Client: My target is a DUF1203 domain-containing protein from Maritalea, possibly just one domain of it: MAIKFTPIPTTTAESWRNGGTDAHGQKPERRISDGRAPCRHCLKNVPEGDAVLLGAYKPFDAAGAFTETGPIFICEKPCKRFQGGTNEVPPVIAQRDQFLIRGYSADEKIDYRTGQIAKVSDLVSQAEKIFALEDVSFIHVRSAAYSCFTTRIDRAR

The starting minibinder is: GVKLKDYEKYFKGLSALDIKLIKKMVYIIQLIENAVKELRAEKSKKEKKRLRNRISSLLGDFDDVAMRVRSKEAKKVVKKLEKEVKKALQ

How does it sit?

Consultant: Structures and outcomes here are all computed, with no lab measurement behind them. The binder's third helix lies across target Thr10, Glu14 and the loop holding Lys80, Arg81 and Gln83. Its second helix meets target Asp61 through Leu17, Lys20 and Lys24. The binder has an Asp61 of its own, which faces target Thr10.

Client: Binder Ser56 hydrogen-bonds to target Gln83 through both backbone and side chain. Does S56G compromise recognition?

Consultant: Yes, predicted recognition suffers. Glycine keeps only the backbone bond. Binder Asn53 also leaves target Lys80, while binder Met67 gains contact with target Lys4. Losing the hydroxyl probably matters, and glycine may loosen the helix.

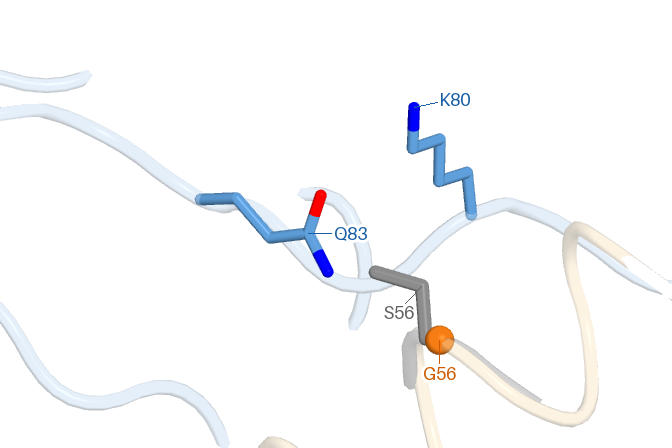
S56G near target Lys80 and Gln83, with old side chains gray, new ones orange and target residues blue in all close-ups. Each close-up shows one of several predicted models, with close polar atoms joined by dashes; only those that persist from model to model count as bonds in the text.

Client: Is the binder improved by S56T, at that same serine facing Gln83?

Consultant: It appears not; predicted binding worsens. Again only the backbone bond survives. Threonine has a hydroxyl, but its branching may keep that group from pointing at Gln83. Ser56 stays.

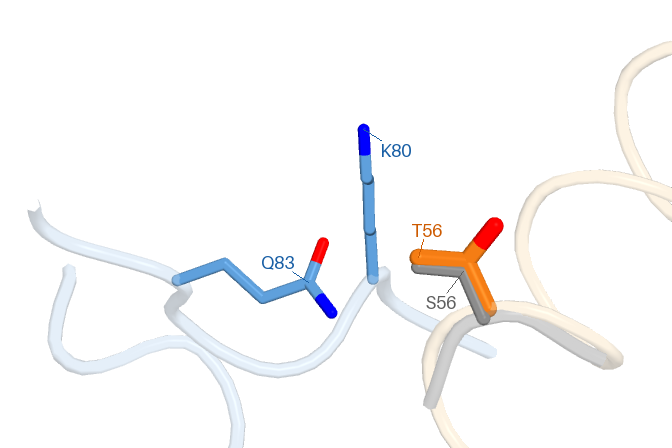
S56T near target Lys80 and Gln83.

Client: Binder Asn53 rests against target Lys80. What is the impact of N53D?

Consultant: Predicted binding strength increases. Aspartate keeps the contact and adds a salt bridge to Lys80. The two side chains are nearly the same shape, so the charge is the likely benefit. The working design now carries N53D.

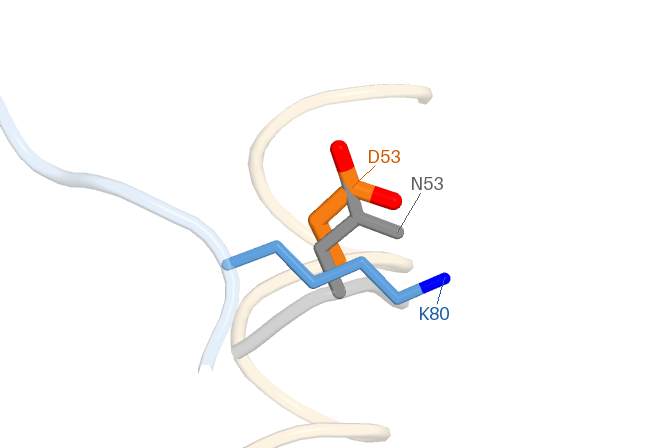
N53D beside target Lys80.

Client: Binder Leu31, on the second helix, grazes target Thr11. Does L31I compromise recognition?

Consultant: No, predicted recognition is about the same. Isoleucine brushes Thr11 just as lightly, as might be expected from swapping similar hydrophobic residues at the margin. Leu31 is retained.

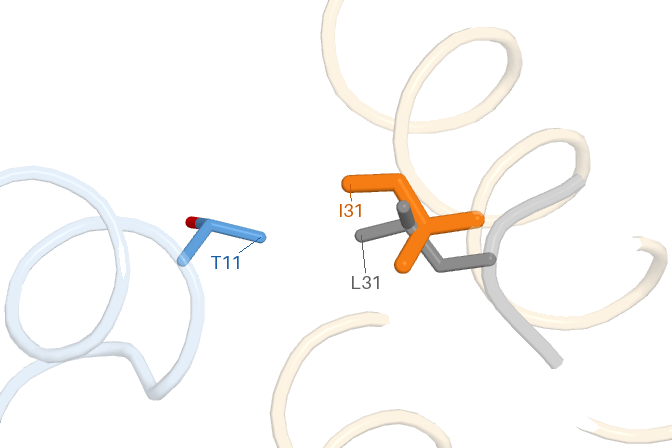
L31I near target Thr11.

Client: Binder Ile28 also makes only glancing contact with Thr11. Is the binder improved by I28M?

Consultant: It appears not; modelled binding weakens. Methionine has no consistent contact with the target. So faint a lost contact explains little, though isoleucine might help hold the binder's own helices in place.

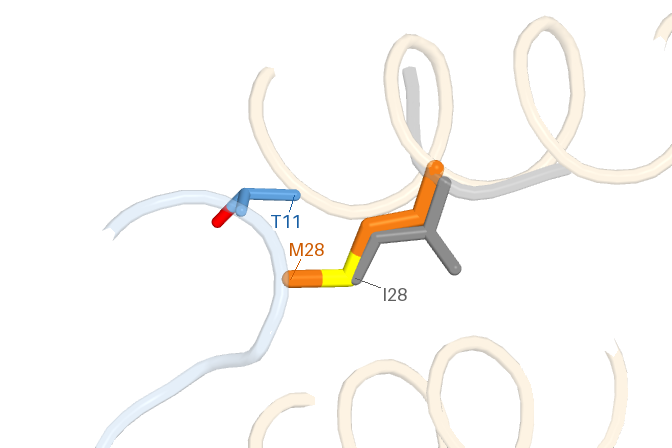
I28M near target Thr11.

Client: Binder Ser57 nestles against target Thr10 and Arg81, hydrogen-bonding to Thr10 through its backbone and to the backbone of Arg81. What is the impact of S57F?

Consultant: Predicted binding strength falls sharply, and the binder can no longer be placed with confidence. There are no reliable new contacts to read, but a bulky ring without serine's hydroxyl plausibly disrupts a close polar fit.

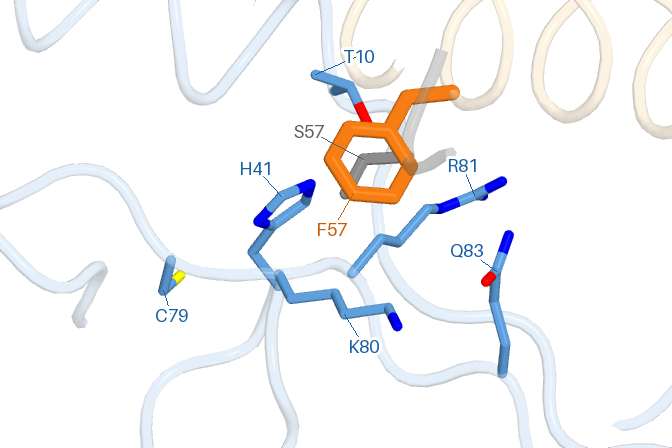
S57F among target Thr10, His41, Cys79, Lys80, Arg81 and Gln83.

Client: Binder Asp61 lies against target Pro9 and Thr10. It hydrogen-bonds to the Thr10 side chain and the backbones of Thr10 and Thr11, and forms a salt bridge with Arg81. Does D61K compromise recognition?

Consultant: Yes, severely in the prediction, with no trustworthy binding arrangement left. Aspartate seems to cap the start of a target helix, where backbone NH groups need acceptors. Lysine cannot accept those bonds and would bring positive charge toward Arg81.

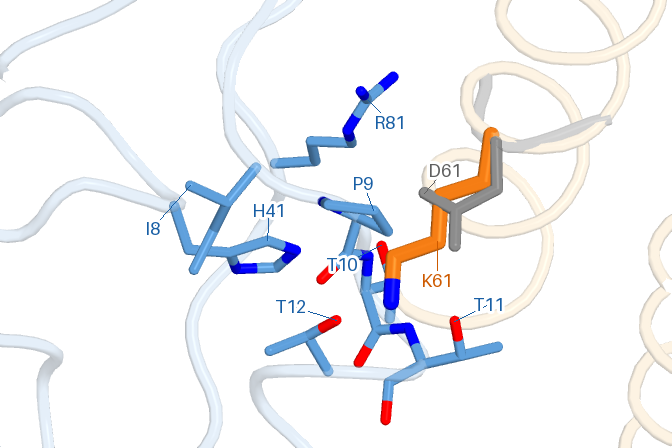
D61K laid onto the earlier design's pose, near target Pro9, Thr10, Thr11 and Arg81.

Client: Binder Leu21, on the second helix, has no lasting target contact. Is the binder improved by L21Y?

Consultant: It appears so; predicted binding strengthens. Tyrosine lies against target Asp61 and hydrogen-bonds to it, probably because its longer side chain carries a donor across a gap that leucine cannot span. L21Y joins N53D in the working design.

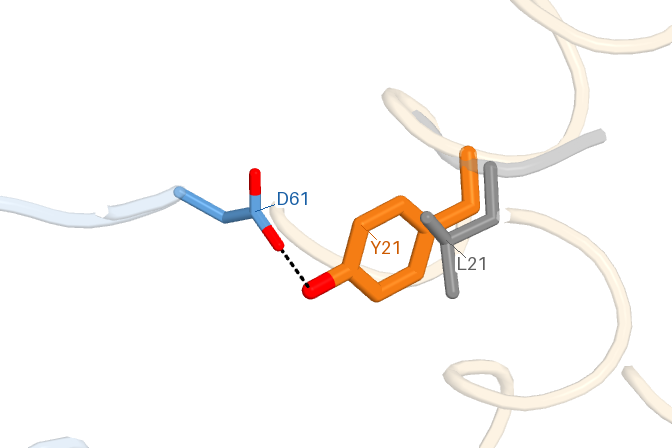
L21Y beside target Asp61.

Client: Back at binder Ile28, which skims target Thr11, what is the impact of I28Q?

Consultant: Expected binding strength decreases. Glutamine makes no stable target contact, although binder Lys24 regains a salt bridge to target Asp61 that had lapsed since the start. As with methionine, the contacts hardly explain the result. Isoleucine's compact, branched shape may suit the binder's fold.

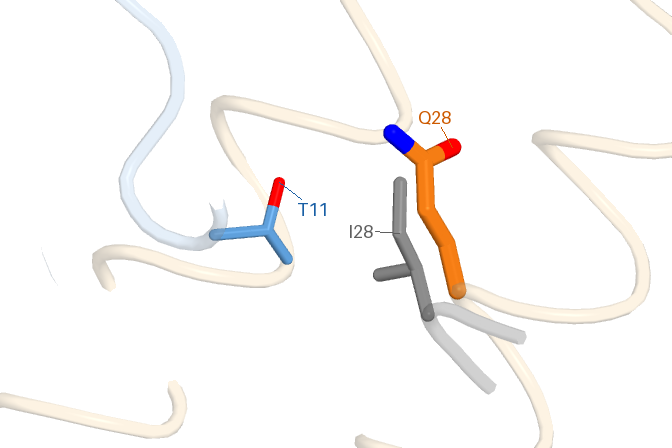
I28Q near target Thr11.

Client: Does S57L compromise recognition, replacing the serine tucked against target Thr10 and Arg81?

Consultant: Yes, predicted recognition is badly compromised, and the complex has no dependable geometry. Like phenylalanine, leucine adds bulk and cannot make a side-chain hydrogen bond to the Arg81 backbone, so the trouble probably goes beyond aromatic rings.

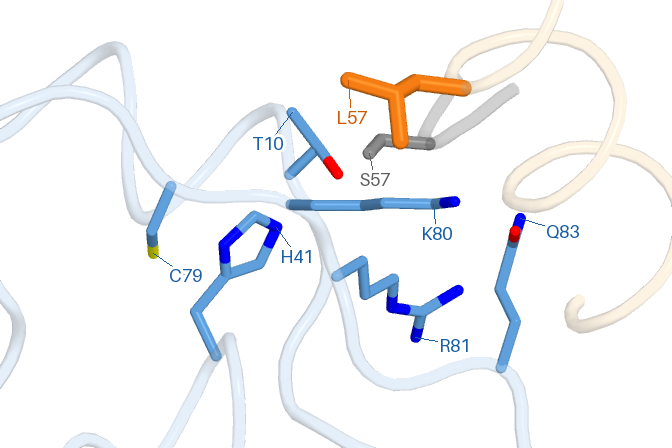
S57L among target Thr10, His41, Cys79, Lys80, Arg81 and Gln83.

Client: Binder Tyr21 both contacts and hydrogen-bonds to target Asp61. Is the binder improved by Y21H?

Consultant: It appears not; the prediction hardly changes. Histidine still lies against Asp61 but lacks the hydrogen bond. That suggests ring contact may supply much of the gain over leucine, with the bond being dispensable. Tyr21 stays.

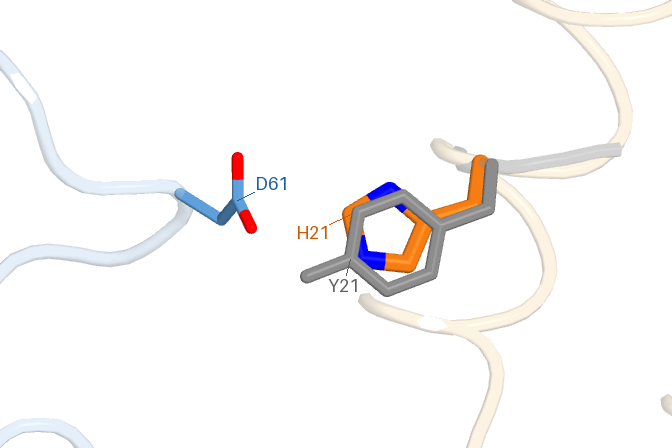
Y21H beside target Asp61.

Client: Binder Asp53 sits against target Lys80 and pairs with its charge. What is the impact of D53S?

Consultant: Computed binding strength decreases. Serine only just reaches Lys80, the salt bridge is gone, and binder Ser57 stops pressing against target Arg81. Losing either charge or reach could be responsible.

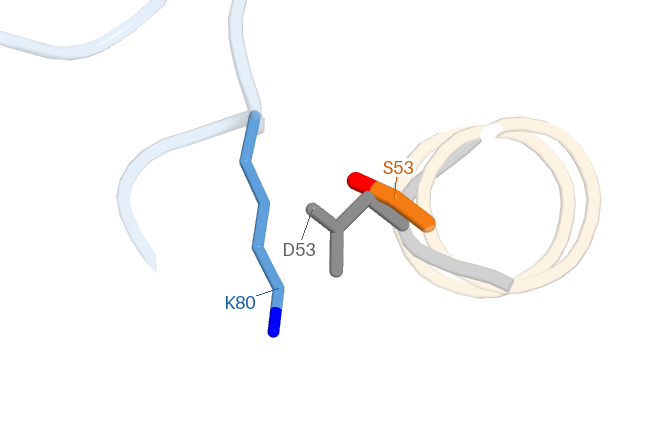
D53S beside target Lys80.

Client: Does D53A, replacing that same partner of Lys80, compromise recognition?

Consultant: Yes, predicted recognition declines. Alanine keeps contact with Lys80 but has no salt bridge. Asparagine, serine and alanine all trail aspartate, which points to negative charge as the useful feature. Asp53 stays.

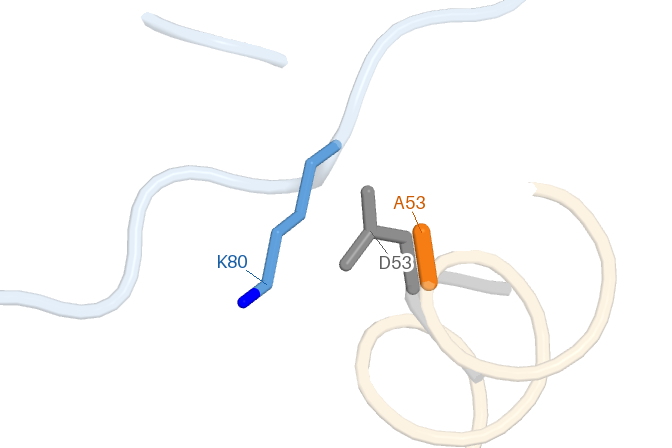
D53A beside target Lys80.

Client: Is the binder improved by S57Y, at the serine bonded to target Thr10 and Arg81?

Consultant: It appears not; predicted binding worsens, though less drastically than with phenylalanine or leucine. Tyrosine spreads over target Thr10, Lys80, Arg81 and Gln83 without serine's hydrogen bonds. Binder Asp53 loses Lys80 entirely, and Tyr21 loses its bond to target Asp61. Meanwhile binder Leu17 touches target Ala62, Lys20 leans on target Asp61, and Lys24 forms a salt bridge with that aspartate.

The binder seems to shift to accommodate the ring, and the added contacts do not compensate. They don't reveal why tyrosine is tolerated better than phenylalanine.

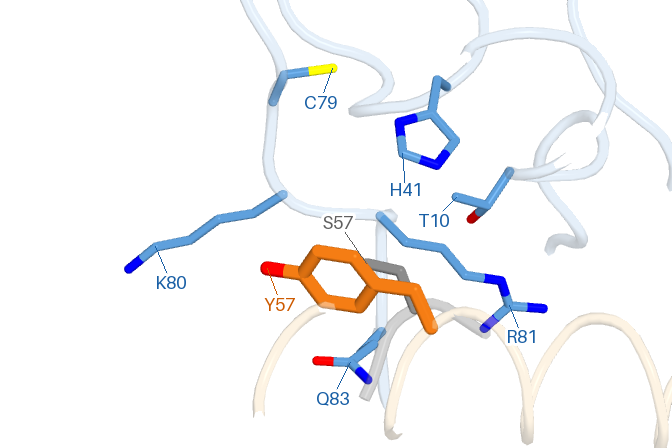
S57Y among target Thr10, His41, Cys79, Lys80, Arg81 and Gln83.

Client: Binder Arg68 forms a salt bridge with target Asp61 and lies against the like-charged target Arg152. What is the impact of R68K?

Consultant: Predicted binding strength is essentially unaffected. Lysine keeps the salt bridge and remains near Arg152, though no longer pressed against it. Either positive side chain appears to serve, and Arg68 is kept.

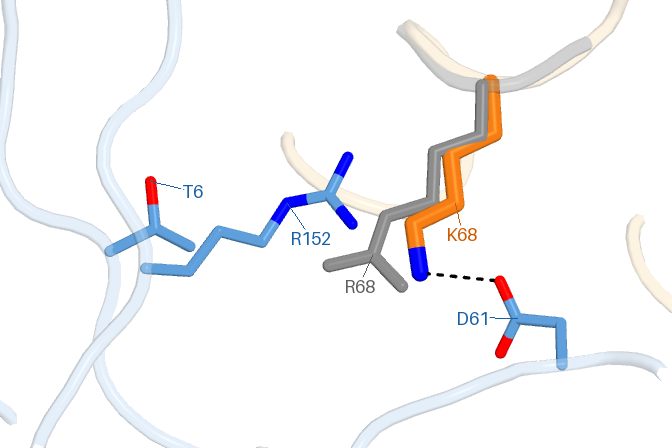
R68K near target Thr6, Asp61 and Arg152.

Client: Does R68Y compromise recognition, replacing that arginine between target Asp61 and Arg152?

Consultant: Yes, modelled recognition weakens. Tyrosine rests on Arg152 without the charge repulsion, but gives up the salt bridge to target Asp61. Binder Lys24 picks one up, apparently without making good the loss. The attraction at position 68 probably outweighs the repulsion.

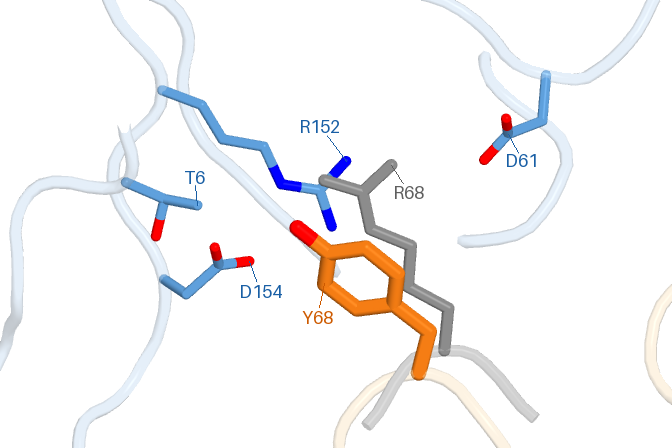
R68Y near target Thr6, Asp61, Arg152 and Asp154.

Client: Which design comes out best overall?

Consultant: The one carrying L21Y/N53D, which has a confidently modelled interface and is predicted to bind far better than the start.

Its sequence is: GVKLKDYEKYFKGLSALDIKYIKKMVYIIQLIENAVKELRAEKSKKEKKRLRDRISSLLGDFDDVAMRVRSKEAKKVVKKLEKEVKKALQ

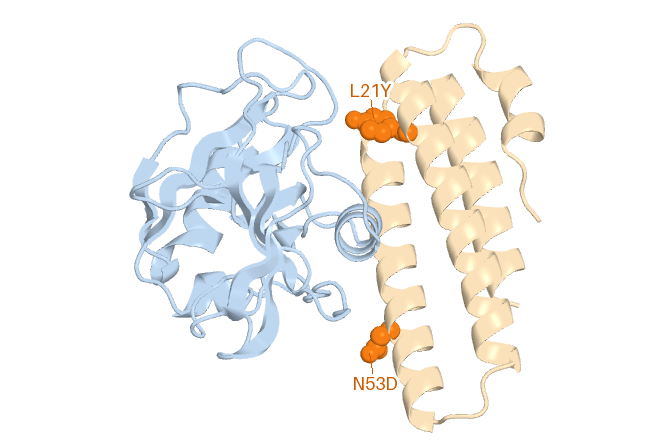
The whole final complex, with the target pale blue, the binder pale orange and the side chains changed from the start as orange spheres.

Client: What does this target want from a binder?

Consultant: The predictions favor a close polar fit around target Thr10 and Arg81, with small Ser57 and acidic Asp61 on the binder supplying the hydrogen bonds. Around that center, they favor a negative charge at binder position 53 for target Lys80. Facing target Asp61, they favor a positive charge at 68 and a polar ring, tyrosine or histidine, at 21.

Binder Arg54 also pairs with target Glu14, while Leu58 rests on Thr10, and Leu17 and Lys20 contact target Asp61, though no trial tests these positions.

The predictions argue most strongly against bulk at binder position 57 and charge reversal at 61, then against neutral residues at 53 and tyrosine at 68. They also favor keeping Ile28 and Ser56, even though neither has a clear target contact in the final model.